Substitutions in an antibody Fv against the urokinase receptor

The target is the UPAR/Ly6 domain of the urokinase plasminogen activator surface receptor from Chlorocebus aethiops.

Target sequence (residues cited without a prefix): LRCMQCKSNGDCRVEECALGQDLCRTTIVRMWEEGEELELVEKSCTHSEKTNRTMSYRTGLKITSLTEVVCGLDLCNQGNSGRAVTFSRSRY

Starting Fv (heavy chain H: and light chain L:, each numbered sequentially): VH: QVQLVQSGAEVKKPGASVKVSCKAFGYTFTNSEIHWVRQAPGQGLEWVGWIDTGNGDTNYAQKFQGRVTMTRDTSISTAYMELSRLRSDDTAVYYCARNGYDSPGRRIWGQGTMVTVSS VL: DIQMTQSPSSVSASVGDRVTIACRASESVFYSLNWYQQRPGKAPQLLIYAASKLQSGVPSRFSGSGSGTDFTLTINSLQPEDFATYYCQQDLLLPWTFGGGTKLEIK

In silico complex, binder last:
């Protein structure tokens, strides 16, 4: 299986997955802190037991939202397919 | 200046409870959260839980769920951690830490409270 | 829970040396990685937050780098006051998790 491997700075390459890594992932983290919003995206091969997950939580004045989408076809994590969760500012 | 001052050392027997206090100075107590972290003698750091000092919401590490209670009293800017059914491996220094985002007050720690559990 | 692994567990060095300490997370923490210094008998003190940002009042000989799963703390030109234990910590997800620590000793 081949997947896109992307660092959060946007550097991407194609990787051949290791034994036991049968899925591609896209992980998106959105953070709100002190009036700033930040979105970071990573992509890679991942383990076959991984499933889609979404979580959000607050620690102090920071809100964090994580979305992870997995897929099982060659280079299936190409493009912007992991942007399913909308970050909300309505925590007041 | 931002400062956290903790209560004094405690010696307890197995099965007892301990309540550690953490008094805040130099900032608006209700605009942040307090984390509790412990360190057994000669060991690393272990997160116990946190409390939102404004609304009282808590989150505890799974290993302490059912034995730890975190509270606060906003009128005296003080957070508390109570650990029950103590055992010898609860012997540690217990720290409170502010999780703030303002420049001088980011991650200020209290001085620590030694809790010793021995028979 | 996200496991944090530090290496080495201890290092001996001389005043003036350059030291690097590694921290690895069991899954990506993006940039949500902090470094603390703890002197014997004292509370931990924040050195680096967000992987590479220097906390106010921390000398510029300290620097942090990395993202994702692999992070490094570098201390340039060690001073006598730098002999302490260093911890990495992730704060992306609860529970907060810490590395096992790296004790920096005088050679």
């Amino acid at each position: 299986l081949r997947c896109m491997q992307c660092k959060s700075n946007g550097d991407c390459r194609v990787e051949e997955c290791a034994l036991g890594q049968d899925l591609c992932r896209t992980t998106i983290v959105r953070m709100w802190e002190e009036g700033e919003e930040l979105e970071l995206v990573e992509k890679s091969c991942t383990h076959s037991e991984k499933t889609n997950r979404t979580m959000s939580y607050r620690t102090g004045l920071k809100i964090t939202s994580l979305t992870e989408v997995v897929c099982g076809l060659d280079l299936c994590n190409q493009g912007n397919s992991g942007r399913a969760v909308t970050f909300s500012r309505s925590r007041y | 200046q931002v400062q956290l001052v903790q209560s004094g050392a405690e010696v307890k027997k197995p099965g007892a409870s301990v309540k550690v206090s953490c008094k805040a100075f130099g900032y608006t107590f209700t605009n942040s959260e307090i984390h509790w972290v412990r360190q057994a003698p000669g060991q690393g750091l272990e997160w116990v839980g946190w409390i939102d000092t404004g609304n009282g919401d808590t989150n505890y590490a799974q290993k302490f769920q059912g034995r730890v209670t975190m509270t606060r009293d906003t009128s005296i800017s003080t957070a508390y951690m109570e650990l029950s059914r103590l055992r010898s491996d609860d012997t540690a220094v217990y720290y409170c830490a502010r999780n703030g985002y303002d420049s001088p007050g980011r991650r200020i720690w209290g001085q620590g409270t030694m809790v010793t559990v021995s028979s | 829970d996200i496991q944090m692994t530090q290496s080495p567990s201890s290092v001996s060095a001389s005043v003036g040396d350059r030291v690097t300490i590694a921290c690895r997370a069991s899954e990506s923490v993006f940039y949500s990685l902090n470094w603390y210094q703890q002197r014997p008998g004292k509370a931990p003190q924040l050195l680096i937050y967000a992987a590479s940002k220097l906390q106010s009042g921390v000398p510029s000989r300290f620097s942090g780098s990395g993202s994702g799963t692999d992070f490094t703390l570098t201390i340039n030109s060690l001073q006598p006051e730098d002999f302490a234990t260093y911890y990495c910590q992730q704060d992306l997800l609860l529970p907060w998790t810490f590395g096992g620590g790296t004790k920096l000793e005088i050679k």

All structures and binding effects here are computational predictions, not measurements.

1. Mutant H:N55D + H:Y101R + H:D102S behaves as a slightly improved binder in the prediction. H:Asn55 only grazes Arg58, whereas H:Asp55 forms a salt bridge with it. H:Arg101 keeps the tyrosine's packing against Glu34 and Leu61, gives up Lys62 and pairs its charge with Glu34. Neither residue at H:102 makes a steady contact. The new charge pairs plausibly supply the gain, though neither is tested alone. This becomes the baseline.

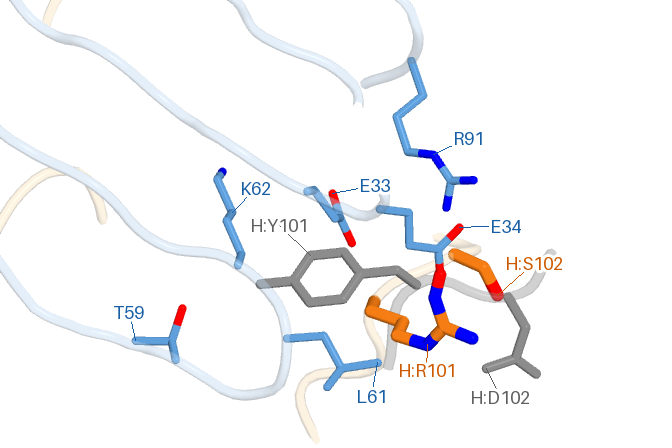
H:Y101R + H:D102S near Glu34, Leu61 and Lys62, with old side chains gray, new ones orange and target residues blue. These views use one predicted model apiece and draw its polar contacts as dashes; a bond that most other predictions lack is treated as absent in the text.

2. H:S102W + L:E27Y leaves the Fv a far weaker predicted binder. In the baseline, L:Glu27 forms salt bridges with Lys50 and Arg53, while H:Ser102 has no lasting contact. The mutant cannot be placed reliably on the target. Losing the acid is a likely cost, but the bulky tryptophan may contribute. The baseline stays.

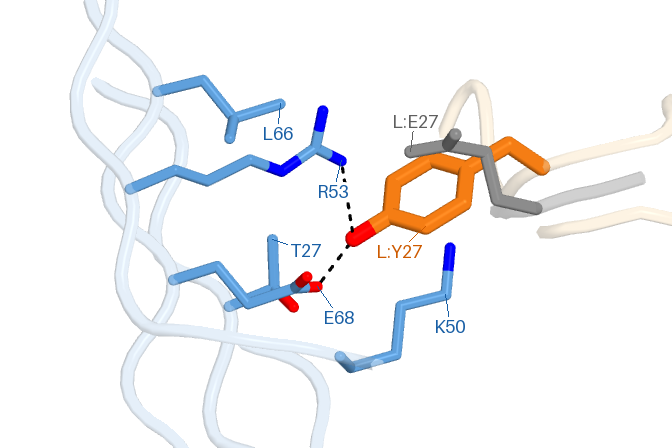
L:E27Y with Lys50, Arg53 and Glu68.

3. Modeled next is H:N31D + H:R106F, which appears to enhance binding. H:Asn31 in CDR-H1 just brushes Leu61, and the aspartate has no steady partner. Neither the baseline's H:Arg106 nor the new H:Phe106 engages the target consistently. Elsewhere, L:Trp96 gains packing against Thr59, while H:Arg101 loses its packing against Glu34 and L:Leu93 its backbone hydrogen bond to Tyr57. These contacts do not explain the gain. Both substitutions are carried forward.

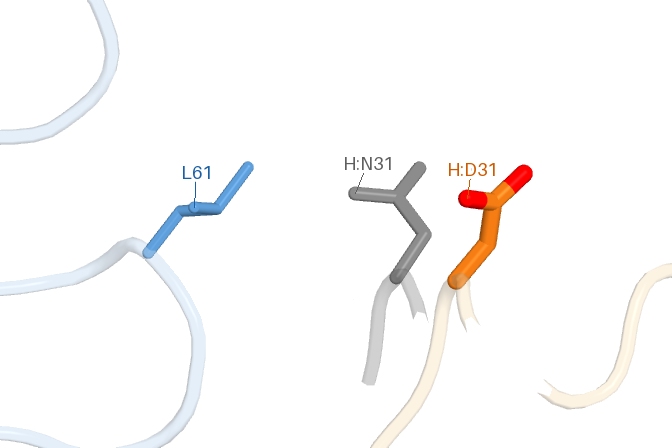
H:N31D with Leu61.

4. Mutant H:W50Q + L:F30L is predicted to be a compromised binder. L:Phe30 in CDR-L1 lies across the strand residues Thr27, Val29, Leu40, Val41 and Glu42, and the smaller leucine misses Thr27 and Val41. H:Gln50 retains the tryptophan's contact with Thr59 but not with Arg58. Reduced aromatic coverage at either site could explain the loss. Neither substitution is kept.

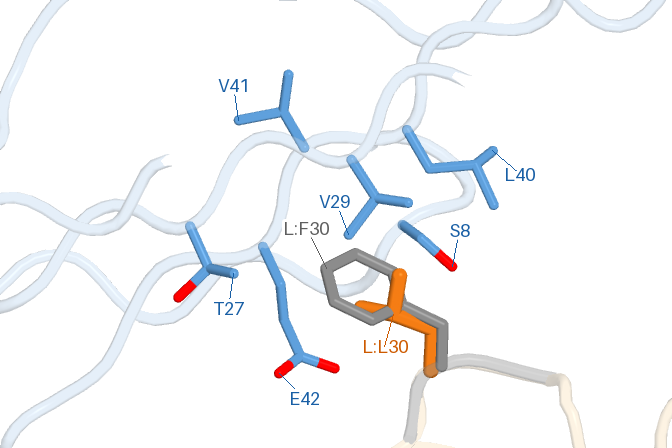
L:F30L with Thr27, Val29, Leu40, Val41 and Glu42.

5. H:D31G + H:E33D makes the Fv a slightly stronger binder in the model. H:31 has no steady contact before or after. The shorter H:Asp33 preserves the glutamate's packing against Thr59 and its hydrogen bond to the Gly60 backbone. L:Trp96 picks up Tyr57, while H:Asp57 loses a salt bridge to Arg58, so the source of the small gain is unclear. This is the new baseline.

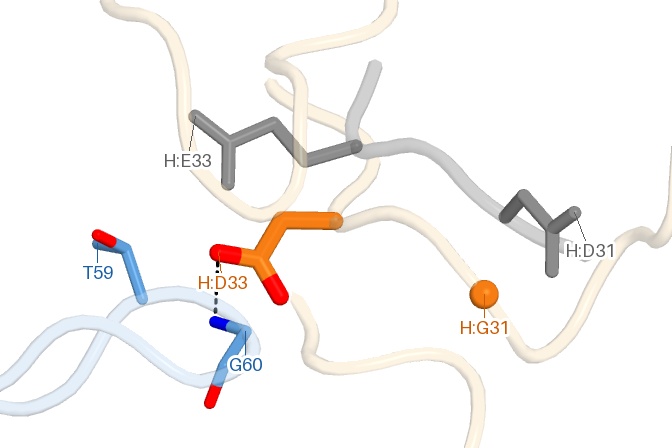
H:D31G + H:E33D with Thr59 and Gly60.

6. In the model, H:D33T + H:W50D appears to leave binding about the same. H:Thr33 only skims Thr59 and Gly60, without the aspartate's hydrogen bond. H:Asp50 trades the tryptophan's packing against Arg58 for a marginal contact with Thr59. The light chain also loses contacts with Tyr57 and Thr59. However, H:Asp57 forms a salt bridge with Arg58 and H:Asn59 bonds to that residue's backbone, which may compensate. The baseline is unchanged.

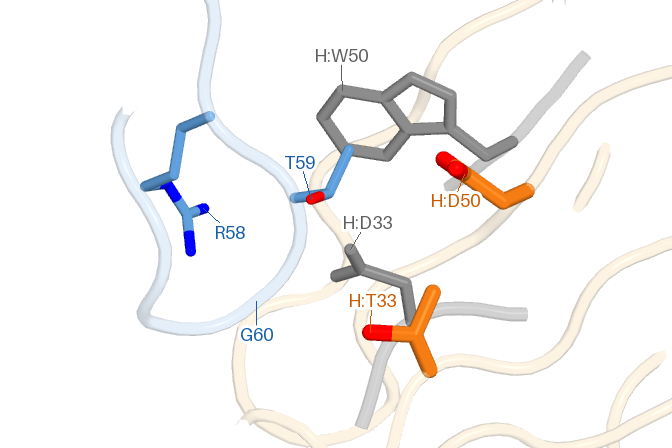
H:D33T + H:W50D with Arg58, Thr59 and Gly60.

7. Mutant H:R101S + L:S32N + L:D91S behaves as a poorer binder in the prediction. H:Ser101 lacks the arginine's contact with Leu61, and L:Ser91 loses the backbone hydrogen bond to Tyr57. L:32 remains peripheral. L:Trp96 also comes away from Tyr57 and Thr59. New CDR-H3 contacts with Glu33, Glu34 and Lys62 apparently do not offset these losses, and the mutant is dropped.

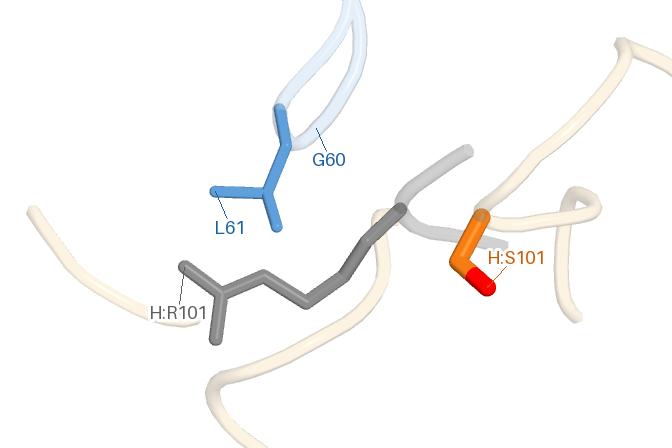
H:R101S with Gly60 and Leu61.

8. L:L93Y + L:W96M leaves a much weaker predicted binder. In CDR-L3, L:Tyr93 keeps the leucine's contacts with Met55 and Leu66 and adds a hydrogen bond to Arg53. L:Met96, though, replaces none of the tryptophan's packing against Tyr57 and Thr59. The missing ring may be responsible, or the larger tyrosine may shift the light chain, since L:Phe30 also loses Val41. The baseline stands.

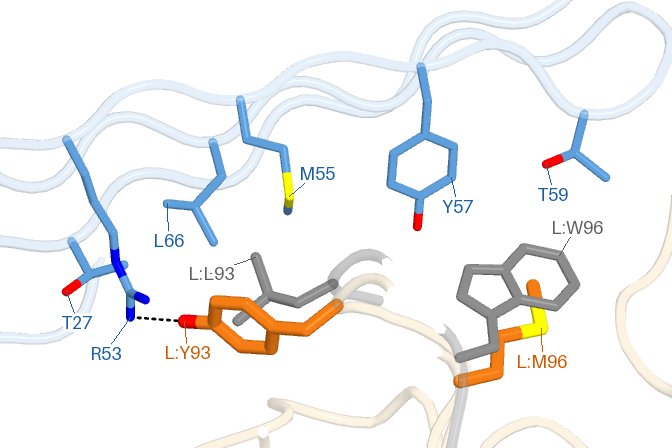
L:L93Y + L:W96M with Arg53, Met55, Tyr57, Thr59 and Leu66.

9. Modeled here is H:D33H + H:D52Q + L:E27Y, which appears to impair binding severely. H:His33 bonds to the backbone of Arg58 instead of Gly60. H:Gln52 reduces a salt bridge with Arg58 to a hydrogen bond and packing. L:Tyr27 lies against Lys50 and bonds to Glu68, but the salt bridges to Lys50 and Arg53 are gone. Neutral contacts seem poor replacements for these charge pairs. Nothing is carried forward.

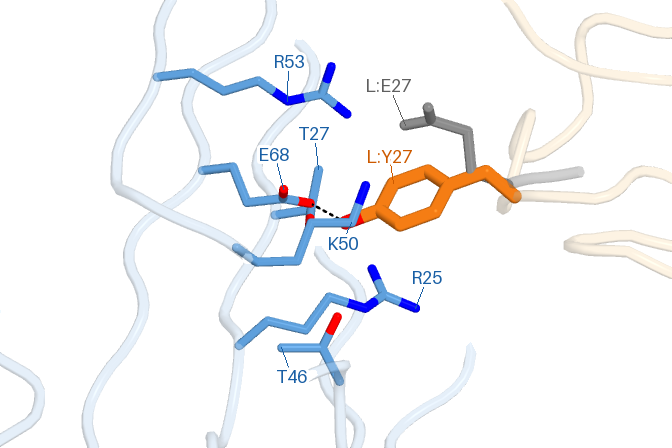
L:E27Y with Arg25, Lys50, Arg53 and Glu68.

10. Mutant H:N99T + H:R101L is probably a compromised binder, by the prediction. H:Thr99 loses the asparagine's faint contact with Thr59. H:Leu101, although hydrophobic, does not take over the arginine's packing against Leu61, perhaps for lack of reach. H:Asp33 also stops packing against Thr59, and L:Trp96 against Tyr57. The baseline is retained.

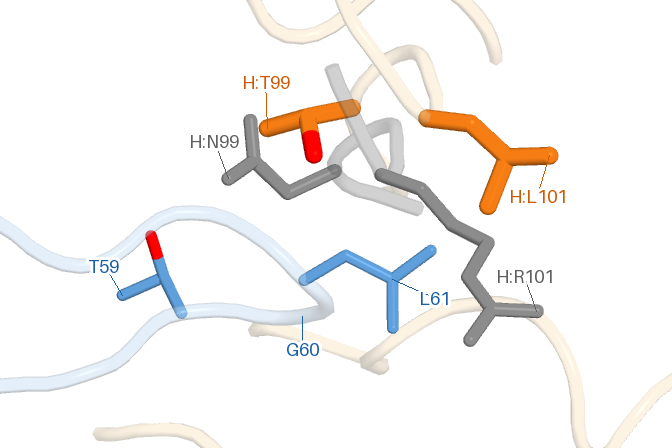
H:N99T + H:R101L with Thr59, Gly60 and Leu61.

11. H:D55Q + L:L93K is computed to leave a far weaker binder. No reliable bound arrangement emerges, so only the old contacts guide interpretation. Glutamine cannot supply the charge that H:Asp55 offers Arg58. Lysine puts a positive charge where L:Leu93 rests against nonpolar Met55 and Leu66. Either could be costly, and both are discarded.

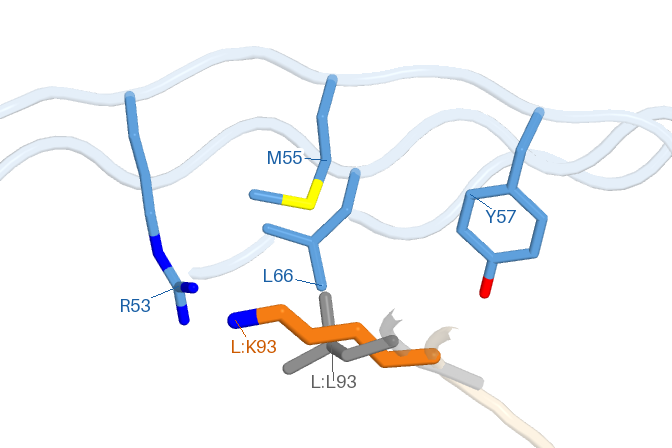
L:L93K with Arg53, Met55, Tyr57 and Leu66.

12. When modeled, H:R101N + L:F30H + L:S32N appears to impair binding greatly. The mutant's placement is too uncertain to assign contacts. In the baseline, H:Arg101 meets Leu61, L:Phe30 covers the patch around Val29 and Leu40, and L:Ser32 hardly reaches Met31. A more polar histidine plausibly suits that largely hydrophobic patch poorly, and asparagine may fall short of Leu61. The baseline stays.

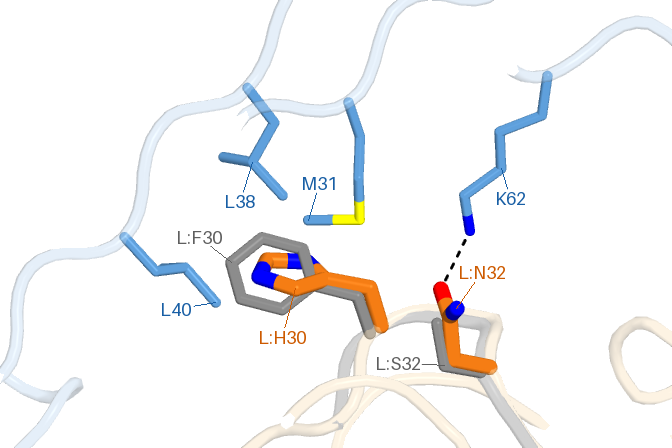
L:F30H + L:S32N with Met31, Leu38, Leu40 and Lys62, the old binder overlaid on the new pose.

13. Mutant H:N99L + H:R101Y + H:S102R behaves as a weaker binder in the model. H:Leu99 loses a slight contact with Thr59, and H:Tyr101 exchanges Leu61 packing for a hydrogen bond to Glu34. Where H:Ser102 grazes Glu33, arginine forms salt bridges with Glu34 and Glu36. Meanwhile, L:Glu27 loses its bridge to Lys50, L:Asp91 its bond to Tyr57, and H:Asp33 its packing against Thr59. Engaging the acidic stretch may pull the Fv away from more useful contacts. The mutant is set aside.

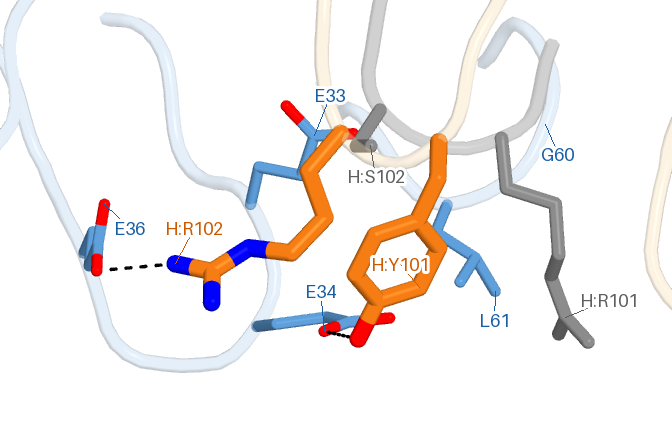
H:R101Y + H:S102R with Glu33, Glu34, Glu36 and Leu61.

14. H:D33N + H:P104S + L:W96F leaves a slightly stronger predicted binder. H:Asn33 keeps the Thr59 and Gly60 contacts and adds a hydrogen bond to the Arg58 backbone, consistent with an amide's ability to both donate and accept. H:Ser104 brushes Lys62, where proline has no steady contact. L:Phe96 holds Tyr57 but releases Thr59. The extra bond may help, though its effect is not isolated. All three substitutions are kept.

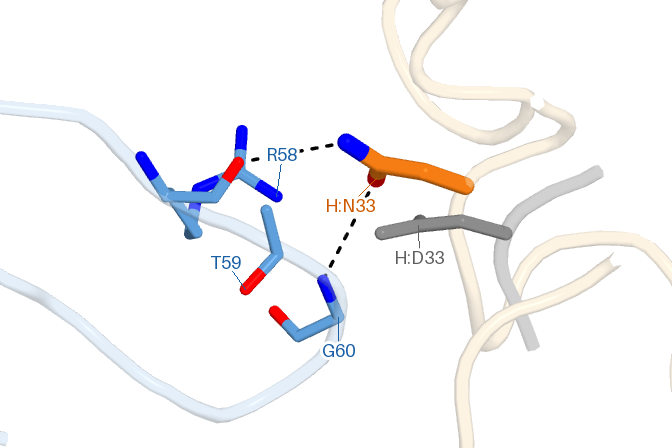
H:D33N with Arg58, Thr59 and Gly60.

Mutant 14 is the best design overall and is predicted to bind far better than the start, with moderate confidence in its interface. It carries H:N31G + H:E33N + H:N55D + H:Y101R + H:D102S + H:P104S + H:R106F + L:W96F.

Final sequence: VH: QVQLVQSGAEVKKPGASVKVSCKAFGYTFTGSNIHWVRQAPGQGLEWVGWIDTGDGDTNYAQKFQGRVTMTRDTSISTAYMELSRLRSDDTAVYYCARNGRSSSGFRIWGQGTMVTVSS VL: DIQMTQSPSSVSASVGDRVTIACRASESVFYSLNWYQQRPGKAPQLLIYAASKLQSGVPSRFSGSGSGTDFTLTINSLQPEDFATYYCQQDLLLPFTFGGGTKLEIK

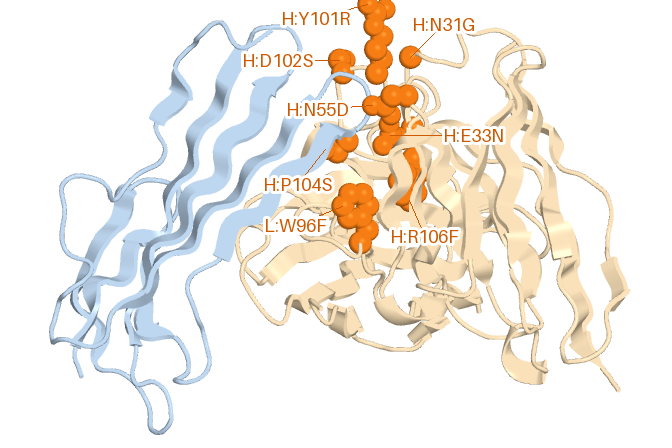
The whole final complex, with the target pale blue, the binder pale orange and side chains that differ from the start as orange spheres.

Because substitutions come in groups, each positional preference is an inference. The predictions favor acids facing the target's basic residues: L:Glu27 at Lys50 and Arg53, and H:Asp52 and H:Asp55 at Arg58. On the strands they favor nonpolar cover, with L:Phe30 over Val29 and Leu40, leucines at L:92 to L:94 around Val29, Met55 and Leu66, and an aromatic ring at L:96 against Tyr57. Near Gly60 and Leu61, they favor a compact hydrogen-bonding residue at H:33 and the long arginine at H:101. H:Trp50 appears replaceable in at least one combination.

The predictions argue against neutralizing those acids, shrinking L:Phe30, placing charge or bulk at L:93, or removing the ring at L:96. They also disfavor adding CDR-H3 contacts around Glu34 at the expense of those with Tyr57, Thr59 and Leu61.